The target is the toxin RelG, with the sequence: MYKIIFTQRALKDWEKLSRENQNRIAKKLKEYAEEPLKYARKLINPKIGTYRFRIGDYRVIFDVNGENIVILRIGHRKEIYK

The starting binder is an antibody Fv, with the sequences: VH: EVQLVESGGGLIQPGGSLRLSCAASGFTFEFTAMSWVRQAPGKGLEWVSVIVADFGIQYADSVKGRFTISRDNSKNTLYLQMSSLRAEDTAVYYCARGRSGTMYYWGQGTMVTVSS VL: DIQMTQSPFTLSASVGDRVTITCRASQSIGNELNWYQQKPGKAPKLLIYAASSLQSGVPSRFSGSESGTDFTLTISSLQPEDFATYYCQQLYNTQRTFGQGTKVEIK

Computed backbone of the complex, before any changes:
């Protein structure tokens, strides 16, 4: 039901990922997008976004706008909050 | 060598439908960002749509609800299904492979003419 | 929405001239701007990305710069093969808006 939209920054993040991580993250994003708030955690300090998904060691930071999941950042947990 | 070859253009009446194809080779097609860009005769470039992997889809406002971008990764082919065509959709349609929105590789284009 | 205003619309110059083309964004876009060259009947070709980075294989006479929301493409010494139309494109948001183009004509 929800549509996934990449911001320009998220697109840059996506393209730096290995093929293996792209495949894994794509599978989980499709699953989570069916019920995004069920799988999301709200960020306490929303400096870089409102919500996150956790996919292994990777994080997907996003906002919700209507029926859109607007991806803001994708990256490894050690690097994404910097 | 990266190659992008568009096809499926032609003459169509207003309100008609047409499907464009873009055959891609020379790179790993899956999970890439692919775009359609059009150029009306004698006019500038206009971005039309992008697809990132098989799910990150966006459209220009001028085509929303009328055009559908899709891809078939098993055939390394990008598609643009156009419907409810208007005279102002008359253009050469390019497919482009981007990296972070920068379009490094372009096809040679296919002409779509929408005329009574 | 981000508008990209490109000027001049048409420019006539002689071989050897220094040519400048400007593109103004309606808001701050950082360095998220590309320049493309298009010759008649051909697809566009990337010249400059990230406002000032020269794409591989592009002659060094091409350069890009930025100041605030103003972006400039410079050809330091115009050559006969530089007769073309030049487009800027913002990549700050997903609109990916192109400027309207500048046609460079050789006198």
């Amino acid at each position: 039901m929800y549509k996934i939209i990449f911001t320009q920054r998220a697109l840059k993040d996506w393209e730096k990922l290995s093929r293996e991580n792209q495949n894994r993250i794509a599978k989980k994003l499709k699953e989570y997008a069916e019920e995004p708030l069920k799988y999301a955690r709200k960020l306490i300090n929303p400096k870089i976004g409102t919500y996150r998904f956790r996919i292994g060691d990777y994080r997907v930071i996003f906002d919700v706008n209507g029926e859109n999941i607007v991806i803001l950042r994708i990256g490894h947990r050690k690097e994404i909050y910097k | 060598e990266v190659q992008l070859v568009e096809s499926g253009g032609g003459l169509i009446q207003p309100g008609g439908s047409l499907r464009l194809s873009c055959a891609a080779s020379g790179f790993t097609f899956e999970f890439t960002a692919m775009s359609w860009v059009r150029q009306a005769p004698g006019k500038g470039l206009e971005w039309v749509s992008v697809i990132v992997a098989d799910f990150g889809i966006q459209y220009a406002d001028s085509v929303k609800g009328r055009f559908t971008i899709s891809r078939d990764n098993s055939k390394n082919t990008l598609y643009l299904q156009m419907s409810s065509l208007r005279a102002e959709d008359t253009a050469v349609y390019y497919c482009a492979r981007g990296r972070s929105g920068t379009m490094y590789y372009w096809g040679q284009g296919t002409m779509v003419t929408v005329s009574s | 929405d981000i508008q990209m205003t490109q000027s001049p619309f048409t420019l006539s110059a002689s071989v050897g001239d220094r040519v400048t083309i400007t593109c103004r964004a309606s808001q701050s876009i950082g360095n998220e701007l590309n320049w493309y060259q298009q010759k008649p009947g051909k697809a566009p070709k990337l010249l400059i990305y990230a406002a000032s980075s020269l794409q591989s294989g592009v002659p060094s006479r091409f350069s890009g710069s930025e100041s605030g929301t103003d972006f400039t493409l410079t050809i330091s010494s115009l050559q006969p093969e530089d007769f073309a139309t030049y487009y800027c494109q913002q990549l700050y948001n997903t609109q990916r808006t192109f400027g309207q183009g500048t046609k460079v004509e050789i006198k």

The site combines a strand of the target (I4 to F6), the loop residue T7 and helical surface between Q8 and K30. Antibody residues carry the prefix H: or L: for the heavy or light chain and are numbered sequentially along each chain; target residues have no prefix. All structures, and all verdicts on whether a swap helps, harms or preserves binding, come from computation rather than measurement.

The first variant is H:F31H + H:V52K. In CDR-H1, H:F31 lies against W14, R19, Q22 and N23 and makes a backbone hydrogen bond to W14; in CDR-H2, H:V52 meets F6, L11 and W14. Predicted affinity falls sharply, and the complex cannot be modelled reliably. Lysine probably suits that hydrophobic patch poorly, although the two swaps are not separated.

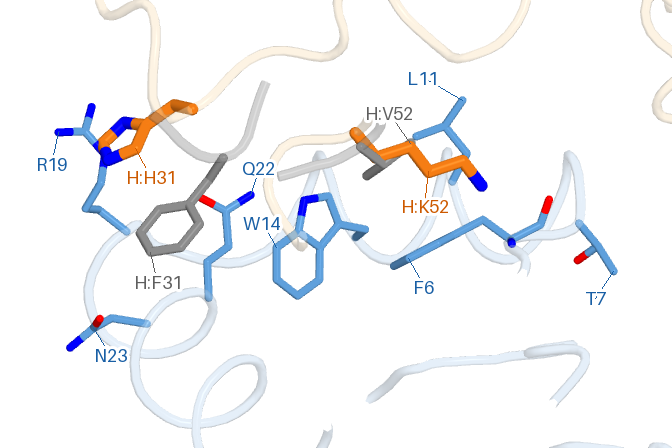
H:F31H + H:V52K overlaid on the starting pose near F6, L11, W14 and R19, with old side chains gray, new ones orange and target residues blue. Dashes in these pictures mark polar contacts in a single prediction; some don't hold up in repeat predictions, and the text doesn't count them.

H:D54G removes a CDR-H2 aspartate that forms a salt bridge with K30. The variant ranks far lower, with no dependable pose. Losing the charge pair is a likely cause, and glycine may also loosen the loop.

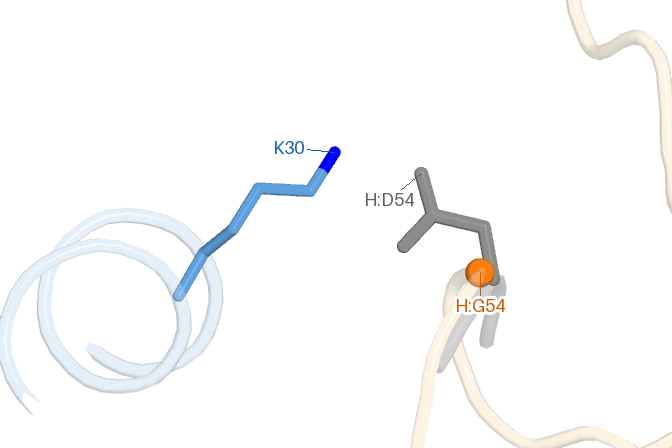
H:D54G beside K30.

In H:T28Q + H:F55V, the CDR-H1 threonine rests against R19, while the CDR-H2 phenylalanine spans I4, F6, A26, L29 and K30. Predicted binding is stronger, and this variant becomes the current lead. H:Q28 hydrogen-bonds to R19, H:V55 keeps F6, A26 and K30, and H:A53 now reaches W14. A smaller hydrophobic residue may let the loop settle closer, but neither swap can be credited alone.

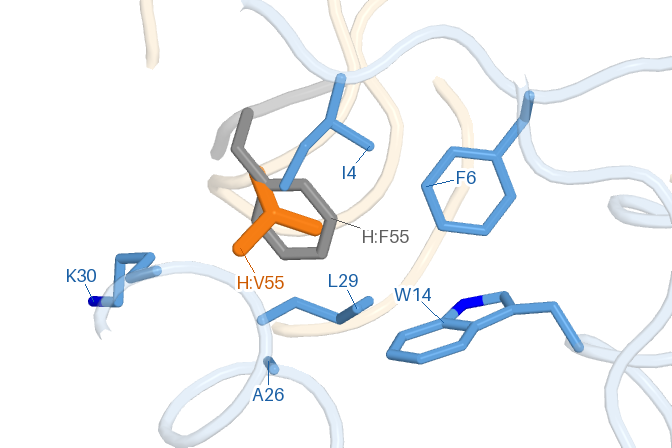
H:F55V among I4, F6, W14, A26, L29 and K30.

H:R99N + L:L91S alters a CDR-H3 arginine lying against E15 and a CDR-L3 leucine that grazes Q8. The pair underperforms badly in silico and yields no trustworthy pose. Removing a positive charge near E15 could be responsible, as could putting a small polar residue in place of the leucine.

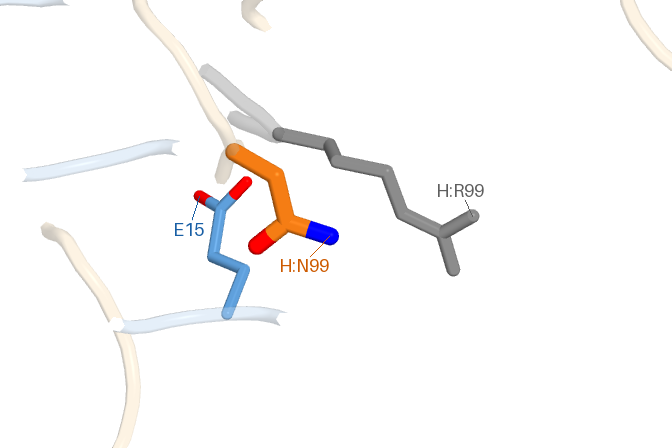
H:R99N beside E15.

L:L91V shortens that same leucine at the edge of Q8 while keeping it hydrophobic. Predicted affinity falls. The valine gains a backbone hydrogen bond to Q8, so the contacts do not explain the loss.

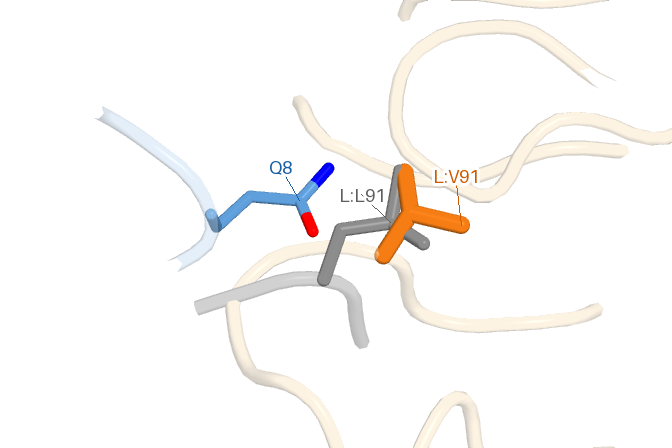
L:L91V beside Q8.

H:F31S replaces the ring that covers W14, R19, Q22 and N23. This variant is predicted to bind more weakly. Serine preserves the backbone hydrogen bond to W14 and adds a hydrogen bond to Q22, but the ring's packing is gone. Broad coverage seems to be worth more here than an extra polar contact.

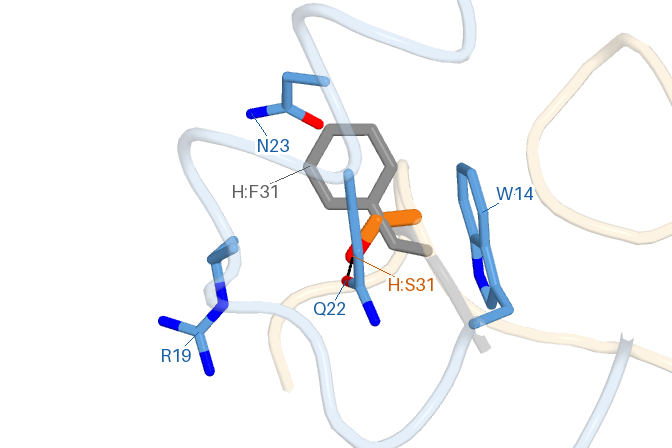
H:F31S facing W14, R19, Q22 and N23.

H:Q58N + L:N93D changes a CDR-H2 glutamine that touches I5 and a CDR-L3 asparagine with no lasting target contact. The variant ranks higher and takes over as the current lead. H:N58 still touches I5 and L:D93 remains out of contact, but L:E32 now packs against and hydrogen-bonds to Q8, and L:T94 meets I5. The light chain may sit more snugly, though which swap is responsible is unresolved.

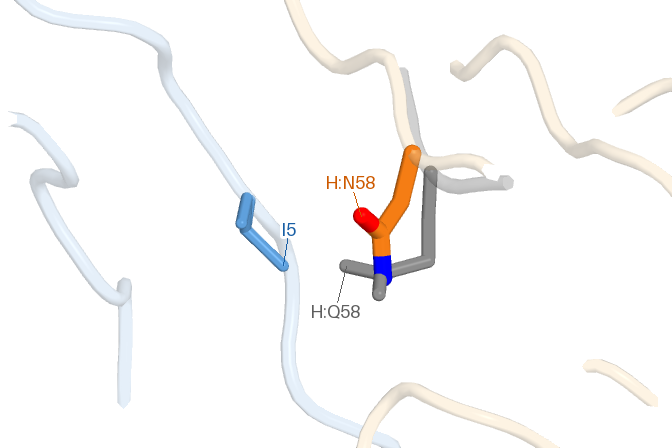
H:Q58N beside I5.

H:G56V adds a branched side chain where CDR-H2 skims I4 and F6. Predicted binding is much weaker. The valine does contact F6, but H:F31 loses its backbone hydrogen bond to W14, H:D54 its packing against K30 and L:E32 its packing against Q8. Such scattered losses suggest that the added bulk shifts the whole binder.

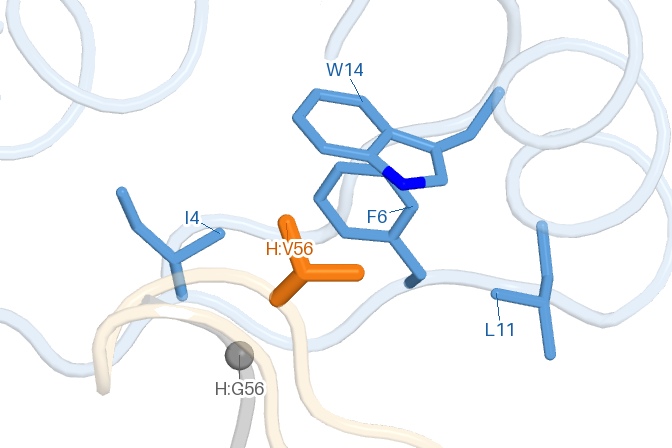
H:G56V near I4, F6, L11 and W14.

H:G98L enlarges a CDR-H3 glycine that only brushes E15. Predicted affinity rises, and the swap joins the current lead. Leucine makes similarly slight contact with E15, while L:T94 gains T7 and L:E32 lets go of Q8. These contacts offer no clear explanation; the leucine may act indirectly by steadying its loop.

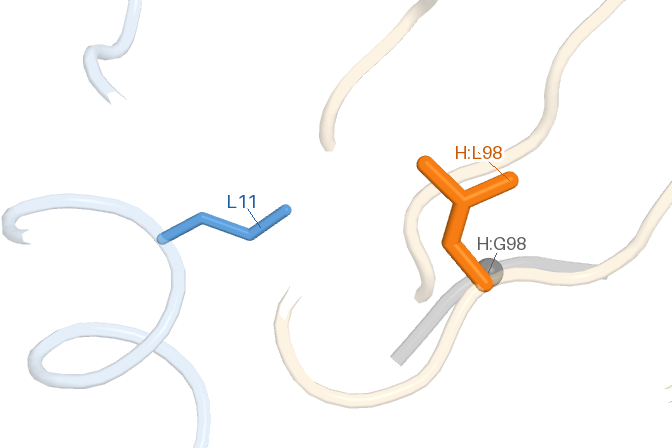
H:G98L near L11.

H:Q28I + L:I29V replaces the glutamine hydrogen-bonded to R19 and trims a CDR-L1 residue that does not engage the target. Predicted affinity is essentially unchanged, and the current lead stands. H:I28 leans against R19, L:V29 stays clear of the target, and L:E32 recovers its contacts with Q8. Nonpolar contact with the arginine's long side chain may substitute for the hydrogen bond.

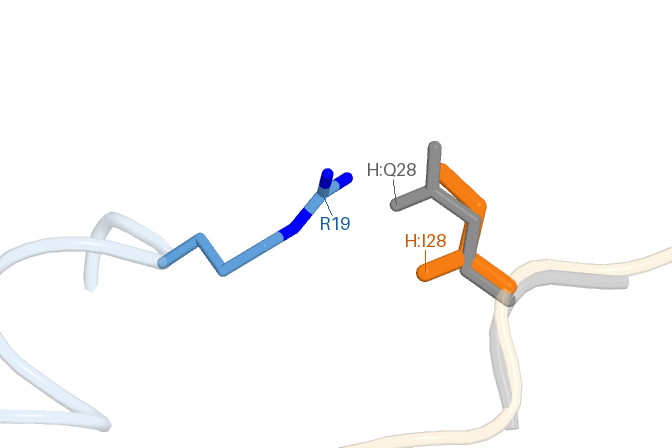
H:Q28I, from the variant with L:I29V, beside R19.

H:Q28I + L:S53T combines the same swap opposite R19 with one at a CDR-L2 serine that has no regular target contact. It ranks level with the current lead and is not adopted. Isoleucine again lies against R19, and L:T53 touches nothing consistently. Seen with a different partner swap, the result strengthens the inference that the hydrogen bond at H:28 is dispensable.

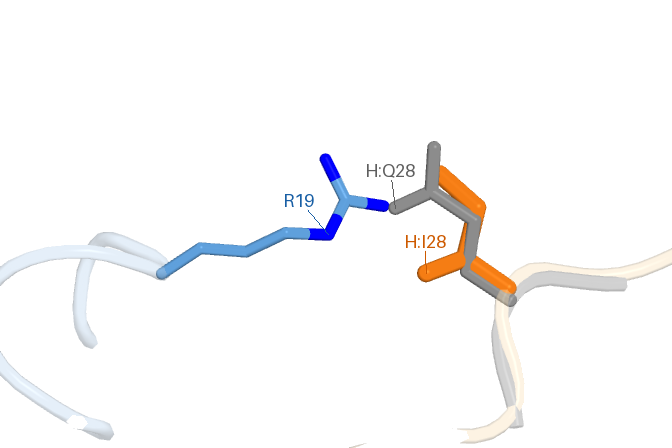
H:Q28I, from the variant with L:S53T, beside R19.

H:G56Y + L:T94I changes the glycine skirting I4 and F6 together with the CDR-L3 threonine that contacts I5 and T7. Predicted affinity drops steeply, and no credible pose emerges. Given the result with valine, tyrosine at H:56 could account for this alone, so little can be concluded about L:I94.

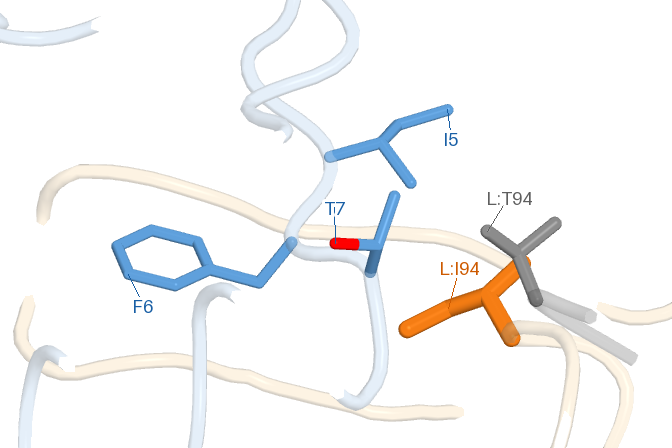
L:T94I overlaid on the current lead's pose near I5, F6 and T7.

H:G101Q lengthens a CDR-H3 glycine lying just within reach of Q8 and L11. The variant underperforms in silico. Glutamine finds no stable partner on the target, and L:T94 loses T7. Glycine may permit a close approach or a loop shape that the longer residue disturbs.

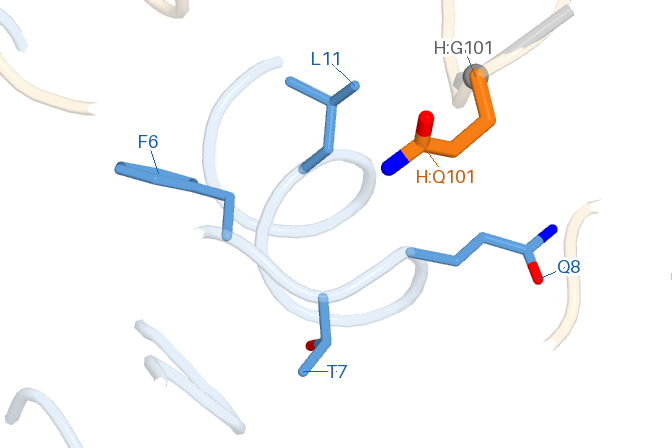
H:G101Q near F6, T7, Q8 and L11.

L:S53T, on its own, adds a methyl group to the serine that sits apart from the target. Predicted binding holds steady, and the swap is not kept. Threonine is equally uninvolved, as expected for a conservative change outside the interface.

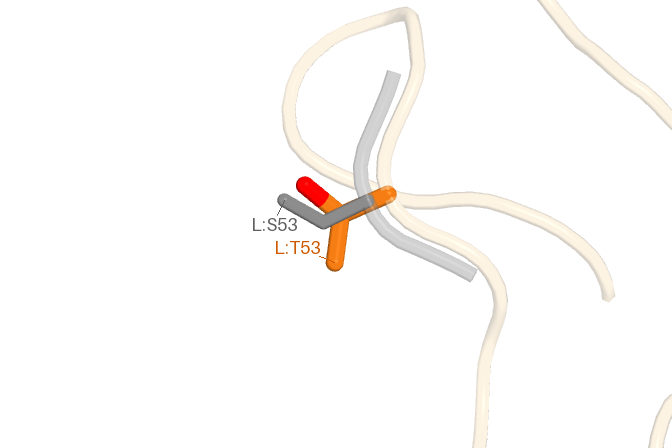
L:S53T, with no target residue close enough to be drawn.

L:S53T + L:L91V pairs that peripheral swap with shortening of L:L91, which in the current lead rests against Q8. The variant ranks about the same. Valine maintains the Q8 contact, and although L:T94 loses T7, that contact appears to matter little here.

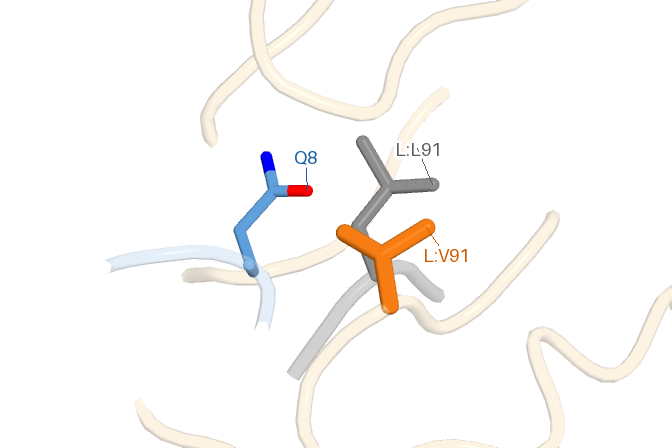
L:L91V, from the variant with L:S53T, beside Q8.

H:G56L places a longer, more flexible hydrophobic residue at the glycine bordering I4 and F6. It is predicted to bind far more weakly, and its placement on the target is uncertain. Together with the valine and tyrosine variants, this suggests that the position lacks room for bulk or needs a backbone conformation that favors glycine.

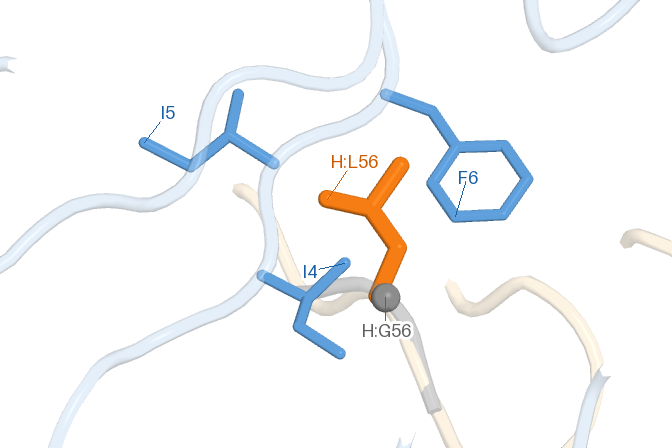
H:G56L near I4, I5 and F6.

L:L91V is next applied alone to the current lead, again at the leucine touching Q8. Predicted affinity is about the same. Valine holds Q8 and L:E32 regains packing there, while L:T94 loses T7 and H:S100 loses its K12 contact and a hydrogen bond to E15. Because this swap ranked lower in an earlier design, its effect may depend on the surrounding residues.

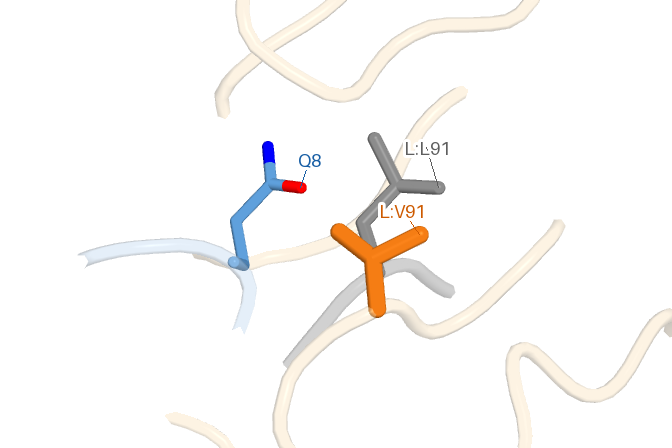
L:L91V, as a single swap, beside Q8.

L:Q55R + L:L91V changes a CDR-L2 glutamine that makes no persistent target contact, along with the leucine against Q8. The pair matches the current lead in silico and does not replace it. L:R55 finds no partner, L:V91 keeps Q8 and L:E32 packs there too, while the H:S100 contact with K12 and the L:T94 contact with T7 lapse. The added charge is probably too remote to matter.

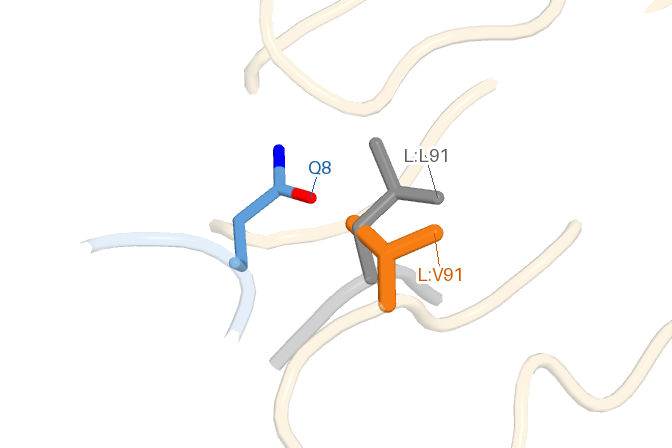
L:L91V, from the variant with L:Q55R, beside Q8.

The best design overall therefore carries H:T28Q + H:F55V + H:Q58N + H:G98L + L:N93D. It ranks far higher than the starting antibody, and its interface is modelled with confidence.

Its sequences are: VH: EVQLVESGGGLIQPGGSLRLSCAASGFQFEFTAMSWVRQAPGKGLEWVSVIVADVGINYADSVKGRFTISRDNSKNTLYLQMSSLRAEDTAVYYCARLRSGTMYYWGQGTMVTVSS VL: DIQMTQSPFTLSASVGDRVTITCRASQSIGNELNWYQQKPGKAPKLLIYAASSLQSGVPSRFSGSESGTDFTLTISSLQPEDFATYYCQQLYDTQRTFGQGTKVEIK

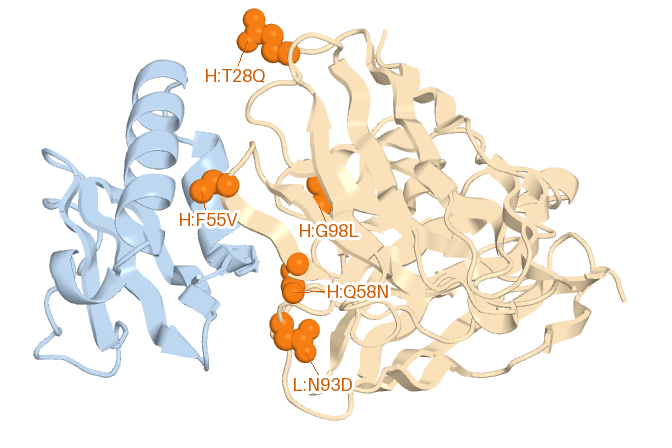
The whole final complex, with the target pale blue, the binder pale orange and side chains that differ from the start shown as orange spheres.

The predictions favor a binder that covers the target's hydrophobic surface and pairs with the lysines around it. An aromatic ring at H:31 lies over W14, Q22 and N23, while compact nonpolar residues at H:52, H:53 and H:55 cover F6, L11, W14 and L29. Acidic side chains at H:54 and L:32 form salt bridges with K30 and K12, although only the former is tested by a swap. H:S100 hydrogen-bonds to Q8 and E15. Along the target's strand, H:I57 makes a backbone hydrogen bond with I4, and H:N58 and L:T94 meet I5.

Leucine is favored over glycine at H:98, whereas glycine is preferred at H:56 and H:101. There is latitude at H:28, where glutamine or isoleucine can face R19, and at L:91, where leucine is the safer choice but valine is tolerated in the best design. The swaps tried in CDR-L2 make little difference. Above all, the predictions argue against bulk at H:56 and against losing the aspartate at H:54, and more moderately against replacing the H:31 ring with a small polar residue. Placing lysine at H:52 or removing the arginine at H:99 also looks risky, though each is seen only alongside another swap.